Side-chain replacements in a minibinder against a Haemonchus CUE domain-containing protein

The binder covers a surface of the Haemonchus CUE domain-containing protein made up of an arginine-rich helical face and neighbouring strands and loops, where aromatic and aliphatic side chains lie among the charges. It is a minibinder of 63 residues. All structures and effects on binding described here are computed predictions, not laboratory measurements.

Target sequence: MPSKQQRSKKASLSSSQPPSSSTSKGDSQIANLGVENFQNMSAMELLKSIIELNHDPAIENMLIALSEKIPMEFSDLLESDKRGRSIVISGLDEGQGGLRPSARQRDLEDKVFMVLDVLDVECRPVEMYRMGKPNPKRPRLVKVVLPSRSHWRRVLANARLLREAGLPNVFIRRSMTEDERKREYELRQEARERNKGSSTREWVVYQGQLKRASELPHRRSGNH

Starting binder sequence: MSSYGSETEDGYYNYTEEELEFYAQSFAESLSEESPLAYFFNSLNGNADQFETFYKYYQKYKR

Computed backbone of the complex, before any changes:
Amino acid sequence: MPSKQQRSKKASLSSSQPPSSSTSKGDSQIANLGVENFQNMSAMELLKSIIELNHDPAIENMLIALSEKIPMEFSDLLESDKRGRSIVISGLDEGQGGLRPSARQRDLEDKVFMVLDVLDVECRPVEMYRMGKPNPKRPRLVKVVLPSRSHWRRVLANARLLREAGLPNVFIRRSMTEDERKREYELRQEARERNKGSSTREWVVYQGQLKRASELPHRRSGNH
Amino acid sequence: MSSYGSETEDGYYNYTEEELEFYAQSFAESLSEESPLAYFFNSLNGNADQFETFYKYYQKYKR
């Protein structure tokens, strides 16, 4: 007959050092709650209660991992949503030296609004800021967070208008992480390899994926 | 797999020499009217200390 298993060292786990009697066997009180009461609890309150009721060390480890992953994945979703409404503008000259912070920001906002006017996009950006530390040799890049995906799409679609409007040194690209940049490089490298020996570009990178040009509803002209 | 991390603080990227050669060749073979300087800084967001390497490859492939 297999006896009980030796448990892992429990003391090293959840010992978040609550005030002593704080738990007061809250487990018993929670066990009496109905489904309606659980829906009134926050996700983290509910998870904490499950951890307190649990006696299985393997399940406890999974619950602890879950409690850490949920906030991290939520943060990742928020950043991804924000990035999907973000652009980077290059070529916007810095303001005059010696400006106080509010004047520097106003100078930036005026220039960003001038760009949006050229692109025929009416909106109030959510955020506008210079990226990184000042550099005497080059103006800093500008991050702009737009109010919606629709504004973002329109900005990128109309970016070509900058050259016609006398702003040939101002460029706009979507916001990318380092991972996205490296992934795009890898895809473009693969496309070049697949196109070797062909007089036409059969393979292109489209929307972050490698696709045959014949598969596209609207092909891009020019290079990849 | 996800070791690449987030966007850089200043928005500019450091490229490997292999990447610089790849993009320089691609740009040289394009029909773009953009200057190689404008392409490197504005389209690639490249760091200034890498432009000389990028340009050397560009000239190699431009003919």
């Amino acid at each position: 007959m297999p006896s009980k298993q030796q448990r892992s060292k429990k003391a090293s786990l959840s010992s978040s050092q609550p005030p002593s009697s704080s738990t007061s066997k809250g487990d018993s009180q929670i066990a009496n709650l109905g489904v309606e009461n659980f829906q009134n609890m926050s996700a983290m309150e509910l998870l904490k209660s499950i951890i307190e009721l649990n006696h299985d060390p393997a399940i406890e480890n999974m619950l602890i991992a879950l409690s850490e992953k949920i906030p991290m994945e939520f943060s990742d979703l928020l950043e991804s949503d924000k990035r999907g409404r973000s652009i980077v503008i290059s070529g916007l000259d810095e303001g005059q030296g010696g400006l106080r912070p509010s004047a520097r920001q106003r100078d930036l906002e005026d220039k960003v609004f001038m760009v949006l006017d050229v692109l025929d996009v009416e909106c109030r950006p959510v955020e506008m800021y210079r990226m990184g530390k000042p550099n005497p040799k080059r103006p800093r890049l500008v991050k702009v967070v737009l109010p919606s995906r629709s504004h973002w799409r329109r900005v990128l679609a109309n970016a070509r208008l900058l050259r016609e409007a006398g702003l040939p040194n101002v460029f706009i690209r979507r916001s990318m992480t380092e991972d996205e940049r490296k992934r795009e490089y890898e895809l473009r490298q693969e496309a070049r390899e697949r196109n070797k020996g062909s007089s036409t570009r059969e393979w292109v990178v489209y929307q972050g994926q490698l696709k045959r040009a014949s598969e596209l509803p609207h092909r891009r002209s020019g290079n990849h | 797999m996800s070791s690449y991390g987030s966007e850089t603080e200043d928005g500019y990227y450091n490229y490997t020499e292999e990447e610089l050669e790849f993009y320089a060749q691609s740009f040289a073979e394009s029909l773009s009217e953009e200057s190689p300087l404008a392409y490197f800084f504005n389209s690639l967001n490249g760091n200034a200390d890498q432009f000389e390497t990028f340009y050397k490859y560009y000239q190699k492939y431009k003919r």

In the starting model, the binder's first helix sets E19, F22, Y23 and Q25 against the target helix carrying Y185 and R192. On the binder's second strand, G11, Y12 and Y13 meet target R173, L141 and R181, respectively. Binder Y4 rests against target K182, and binder N42 reaches target S90 and F171. Each round modifies the best design so far, initially the starting design, and is judged against it.

1. When introduced into this binder, N42D is predicted to impair binding. N42, in the second helix, hydrogen-bonds to target S90 and lies against F171, whereas the variant cannot be placed reliably on the target. Aspartate keeps the size of asparagine but trades its hydrogen-bond donor for a negative charge, which may be unwelcome beside an aromatic ring. N42 is kept.

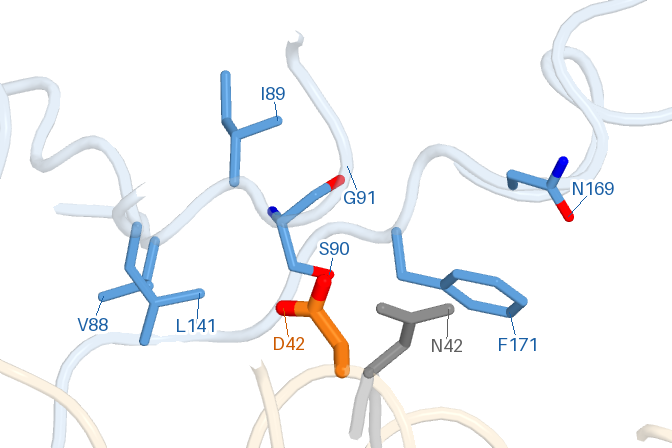
N42D laid onto the earlier pose near target S90, N169 and F171, with the old side chain gray, the new one orange and target residues blue. These views use one predicted model apiece and draw its polar contacts as dashes; only those that persist from model to model count as bonds in the text.

2. With N42R in place, the binder is expected to bind much more loosely, and its position on the target becomes uncertain. Arginine can donate hydrogen bonds but is probably too long for the site at target S90 and F171. Both charged replacements are set aside, and together they suggest a preference for a compact, neutral side chain.

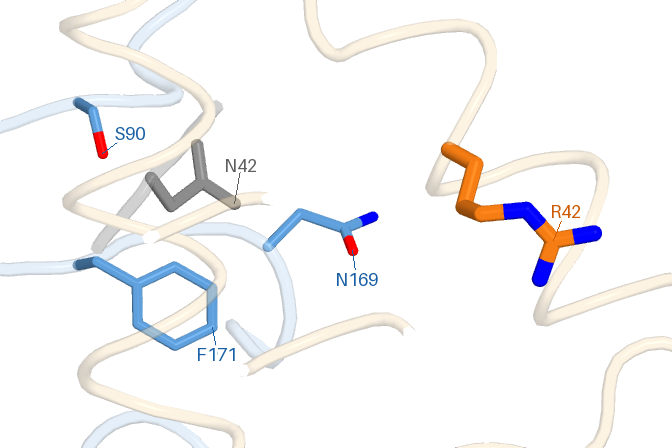
N42R laid onto the earlier pose, with target S90, N169 and F171.

3. In the case of F22N, predicted binding suffers greatly. From the first helix, the F22 ring nestles among target Y185, R188, Q189 and R192, but the variant yields no dependable model of the complex. A small amide presumably cannot cover the tyrosine ring and the long side-chain stems as phenylalanine does. F22 stays.

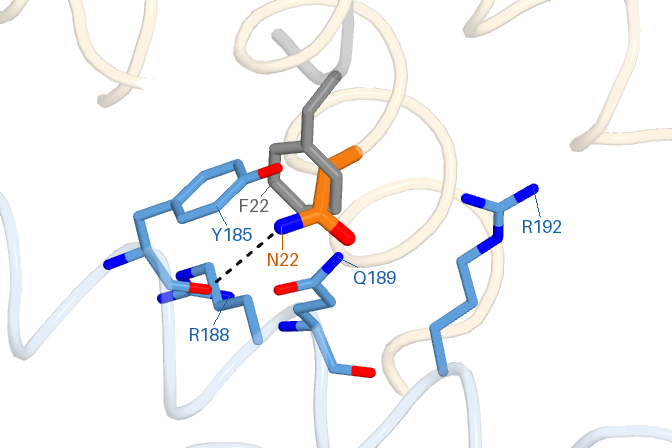
F22N among target Y185, R188, Q189 and R192.

4. Introducing Y13E into the second strand severely impairs modelled binding. Y13 lies against target R181, and although glutamate could in principle pair with that arginine, no trustworthy bound arrangement emerges. The site seems to value a broad aromatic face above a complementary charge, and the replacement is dropped.

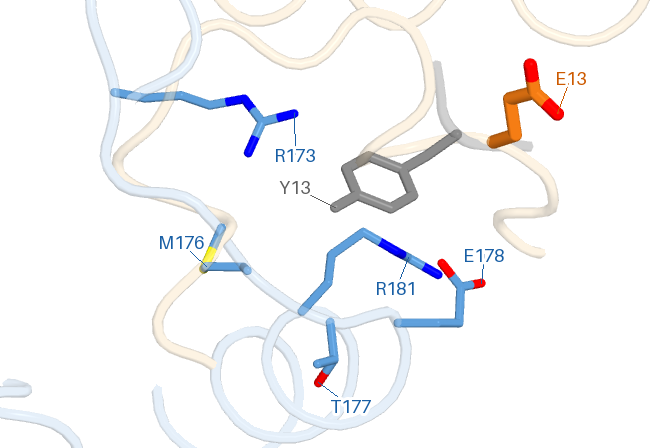
Y13E laid onto the earlier pose, with target R173, M176, E178 and R181.

5. Once Y13N is made, the binder is predicted to hold the target far more loosely. Its placement is again unresolved, this time with a neutral side chain. Loss of the ring against target R181 is therefore a likelier common cause than the charge of glutamate. Y13 is retained.

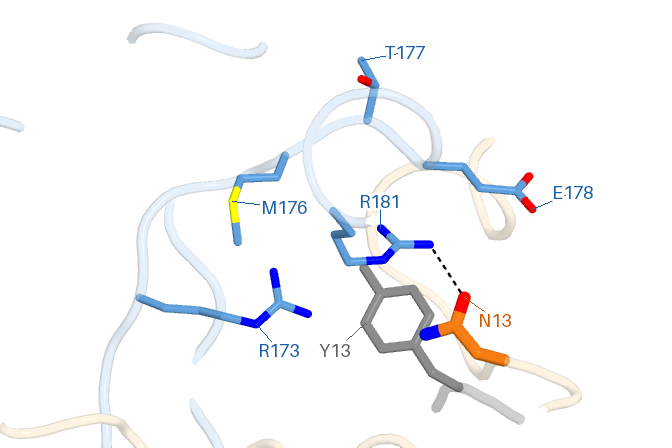
Y13N beside target R173, M176, E178 and R181.

6. For G5N/S30H/N42T, computed binding suffers heavily. Binder G5 and S30 sit in loops without persistent target contacts, so only N42T alters an established interaction, that with target S90 and F171. The variant has no reliable bound structure, and this round cannot apportion the loss among the replacements. None is carried forward.

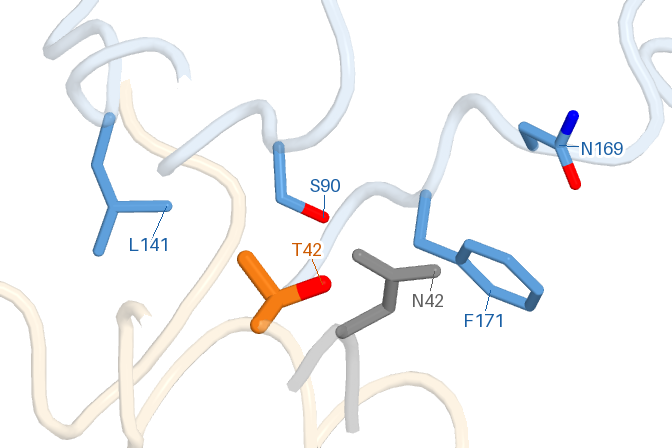
N42T laid onto the earlier pose, with target S90, L141, N169 and F171.

7. When introduced together, E7Y/G11M/N45D are predicted to impair binding severely. Beforehand, first-strand E7 grazes target M131, M176 and E178, loop residue N45 grazes target V88 and R173, and the G11 backbone hydrogen-bonds to R173. Afterwards, the binder's position is uncertain. Methionine might crowd that backbone bond, but its effect is not isolated, and all three are discarded.

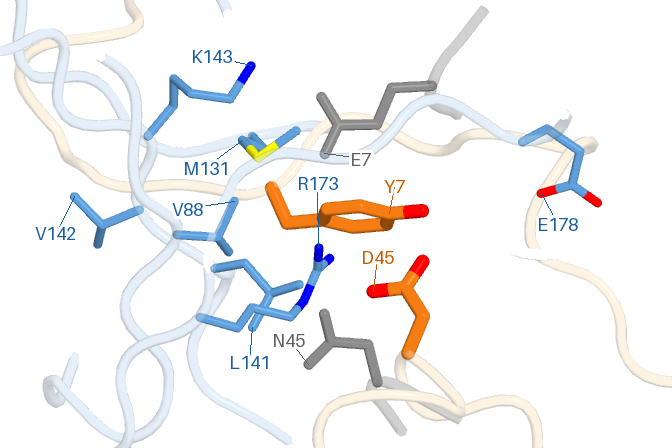
E7Y and N45D laid onto the earlier pose, with target V88, M131, R173 and E178.

8. With G5N alone, the binder is expected to bind far more loosely. G5 has no lasting contact with the target and the variant cannot be placed with confidence, so contacts offer no explanation. The loop may need a backbone shape that glycine adopts easily, and G5 is kept. This replacement could account for round 6 by itself, leaving the effects of S30H and N42T unknown.

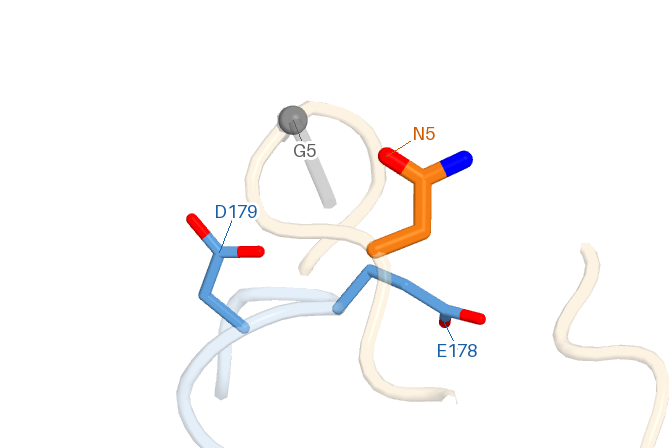
G5N laid onto the earlier pose, near target E178 and D179.

9. In the case of S26D, predicted binding improves. S26, in the first helix, only brushes target R192, while aspartate forms salt bridges with R192 and R201. The binder shifts, and its Y23 gains contact with target R188. A carboxylate plausibly suits this position because it meets positive charges that serine leaves largely unused. The variant becomes the best design so far.

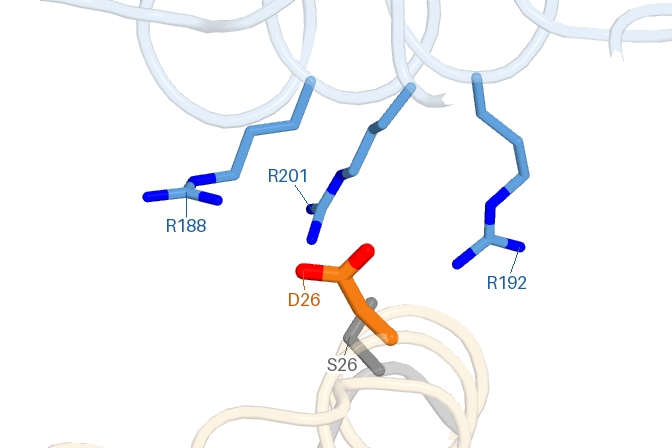
S26D with target R188, R192 and R201.

10. Introduced into that design, D26H impairs modelled binding. The salt bridges to target R192 and R201 give way to a glancing contact with R188. Histidine carries no negative charge, so the result supports charge pairing as the advantage of D26, which stays.

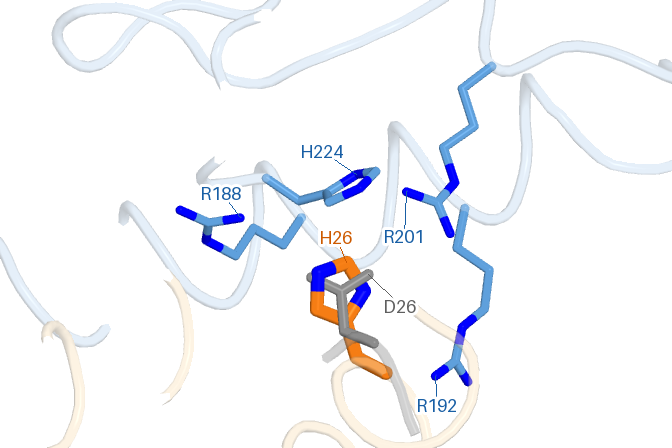
D26H with target R188, R192, R201 and H224.

11. Once E19W is made, the binder is predicted to bind much more loosely. E19, in the first helix, lies against target Y185, whereas tryptophan meets R173, M176, E184 and R188 with the binder in a different pose. The bulky indole may not fit the original arrangement, and its new contacts apparently do not compensate. E19 is retained.

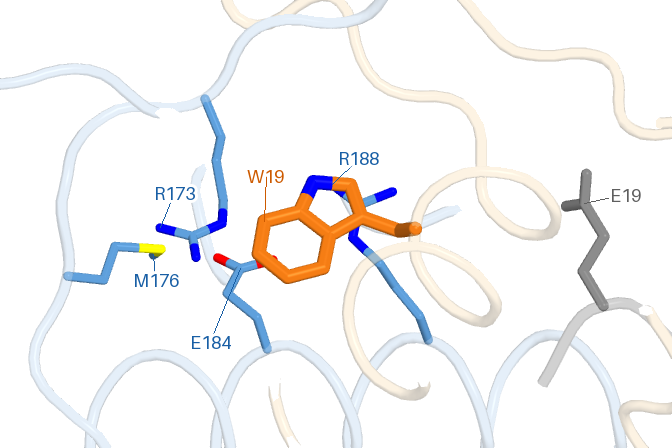
E19W with target R173, M176, E184 and R188, the old binder laid onto the new pose.

12. For L37K/F41M/N45G, computed binding improves. None of the three old residues holds a steady target contact in the best design so far. In a shifted pose, second-helix K37 and M41 both settle against target F171, and loop residue G45 skims R173. Binder Y13 gains packing and a hydrogen bond with target R173, plus a bond to the M176 backbone, while hydrogen bonds from binder Y4 to target E186 and from the E7 backbone to target E178 disappear. Flexible, unbranched chains may fit well around the F171 ring, but no single replacement can be credited. All three are carried forward.

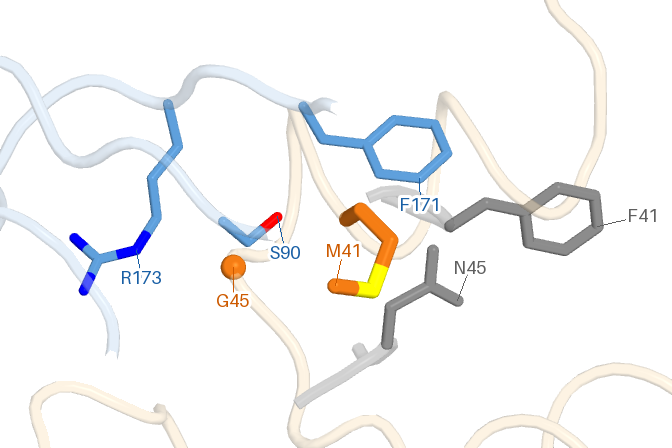
F41M and N45G with target S90, F171 and R173, the old binder laid onto the new pose.

13. When introduced into this binder, F22E is predicted to impair binding greatly. Glutamate keeps contact with target Y185 and Q189 and the backbone hydrogen bond to R192, and both it and binder E29 form salt bridges with R192. The packing of the ring against R188 and R192 is lost, however. Added charge pairs seem a poor exchange for that packing, and F22 remains.

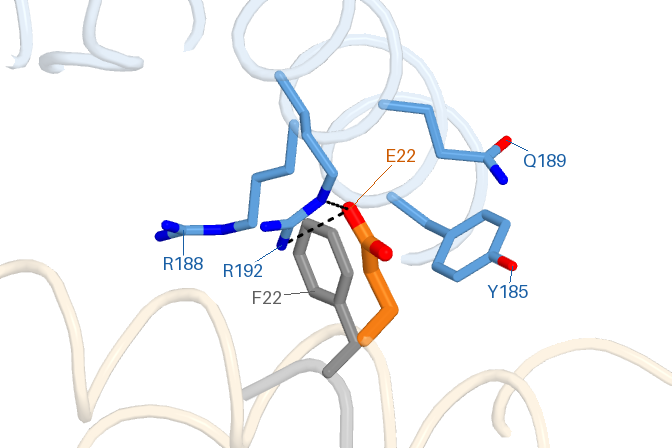
F22E among target Y185, R188, Q189 and R192.

14. With A48G in place, the binder is expected to bind far more tightly. This third-helix position makes only marginal contact with target R138 both before and after, so its own contacts do not explain the gain. Elsewhere, the hydrogen bonds from binder Y4 to target E186 and from the E7 backbone to target E178 return, although the like charges of E7 and E178 come close. Y13 loses its contacts with target R173 and M176. Glycine may let the binder settle slightly differently, and this variant becomes the best design so far.

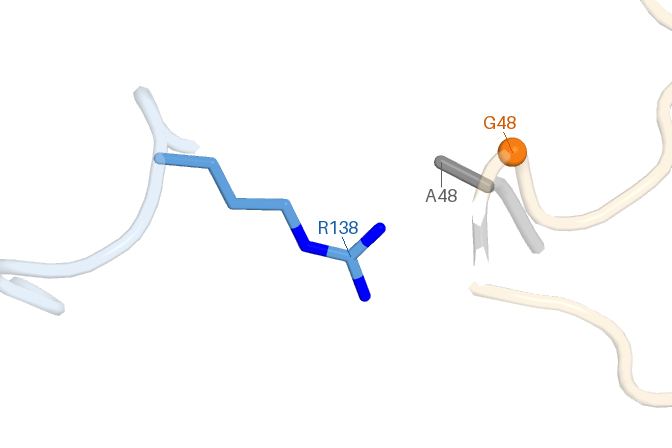
A48G beside target R138.

15. As for F22I, predicted binding suffers severely. Isoleucine still touches target Y185, R188 and R192, but loses Q189 and the backbone hydrogen bond to R192. The binder shifts, its Y4 leaving target Y185 and E186 while its Y13 regains R173 and M176. Taken with the asparagine and glutamate variants, this suggests that the site needs a flat ring and that hydrophobicity alone is insufficient. F22 is kept.

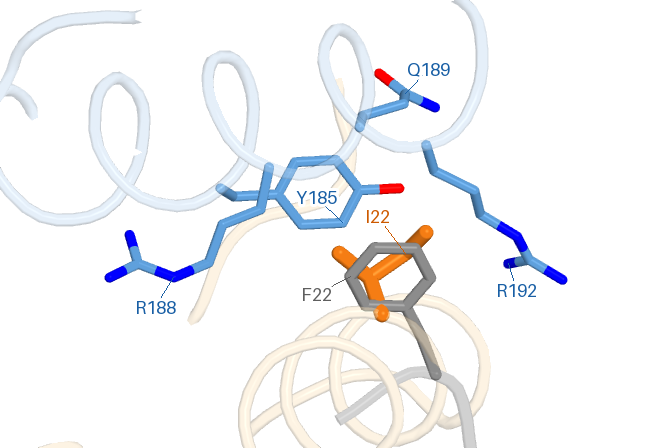
F22I among target Y185, R188, Q189 and R192.

16. Introducing Y23M into the first helix sharply impairs modelled binding. Tyrosine lies against target Y185 and R188 and hydrogen-bonds to the Y185 backbone, whereas methionine keeps only the packing with Y185. Binder Y4 loses target E186 and the E7 backbone loses its bond to E178, although the G5 backbone gains a bond to target R181 and Y13 re-engages R173. Both ring and hydroxyl probably contribute, and Y23 stays.

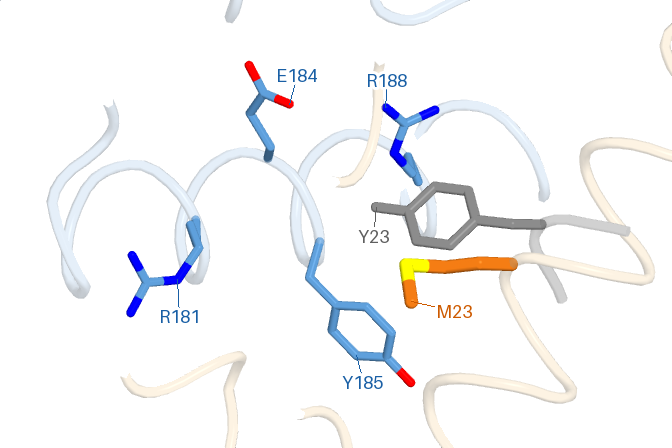
Y23M with target R181, E184, Y185 and R188.

The best design overall is that of round 14, which carries S26D/L37K/F41M/N45G/A48G. It is predicted to bind far better than the starting design, and its interface is modelled with confidence.

Final binder sequence: MSSYGSETEDGYYNYTEEELEFYAQDFAESLSEESPKAYFMNSLGGNGDQFETFYKYYQKYKR

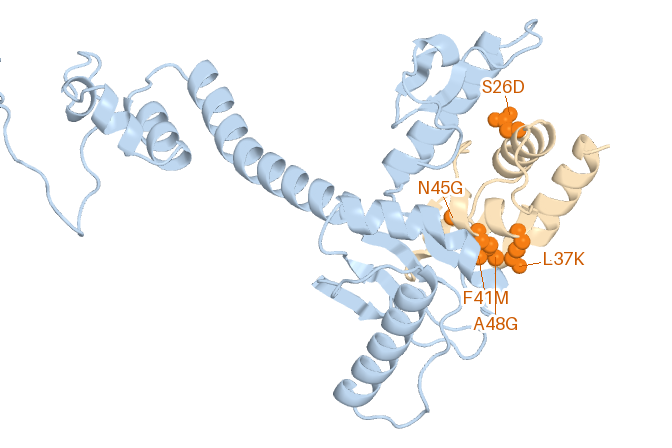
The whole final complex, with the target pale blue, the binder pale orange and the side chains that differ from the start as orange spheres.

The predictions favor a binder that presents aromatic rings to the target's arginine-rich helix: F22 against Y185, R188, Q189 and R192, Y23 against Y185 and R188, and Y13 against R181. They favor aspartate at binder position 26, within reach of target R192. At target F171, they prefer the compact, neutral N42, which in the final model also hydrogen-bonds to the target I172 backbone. The flexible K37 and M41 join it there, though they are supported only as a set with G45. Glycine is favored over asparagine at binder position 5 and over alanine at 48, possibly for reasons of backbone shape. The models disfavor a charge at position 42, histidine at 26, tryptophan at 19, and every non-aromatic side chain tried at 13, 22 or 23, even one that gains a salt bridge.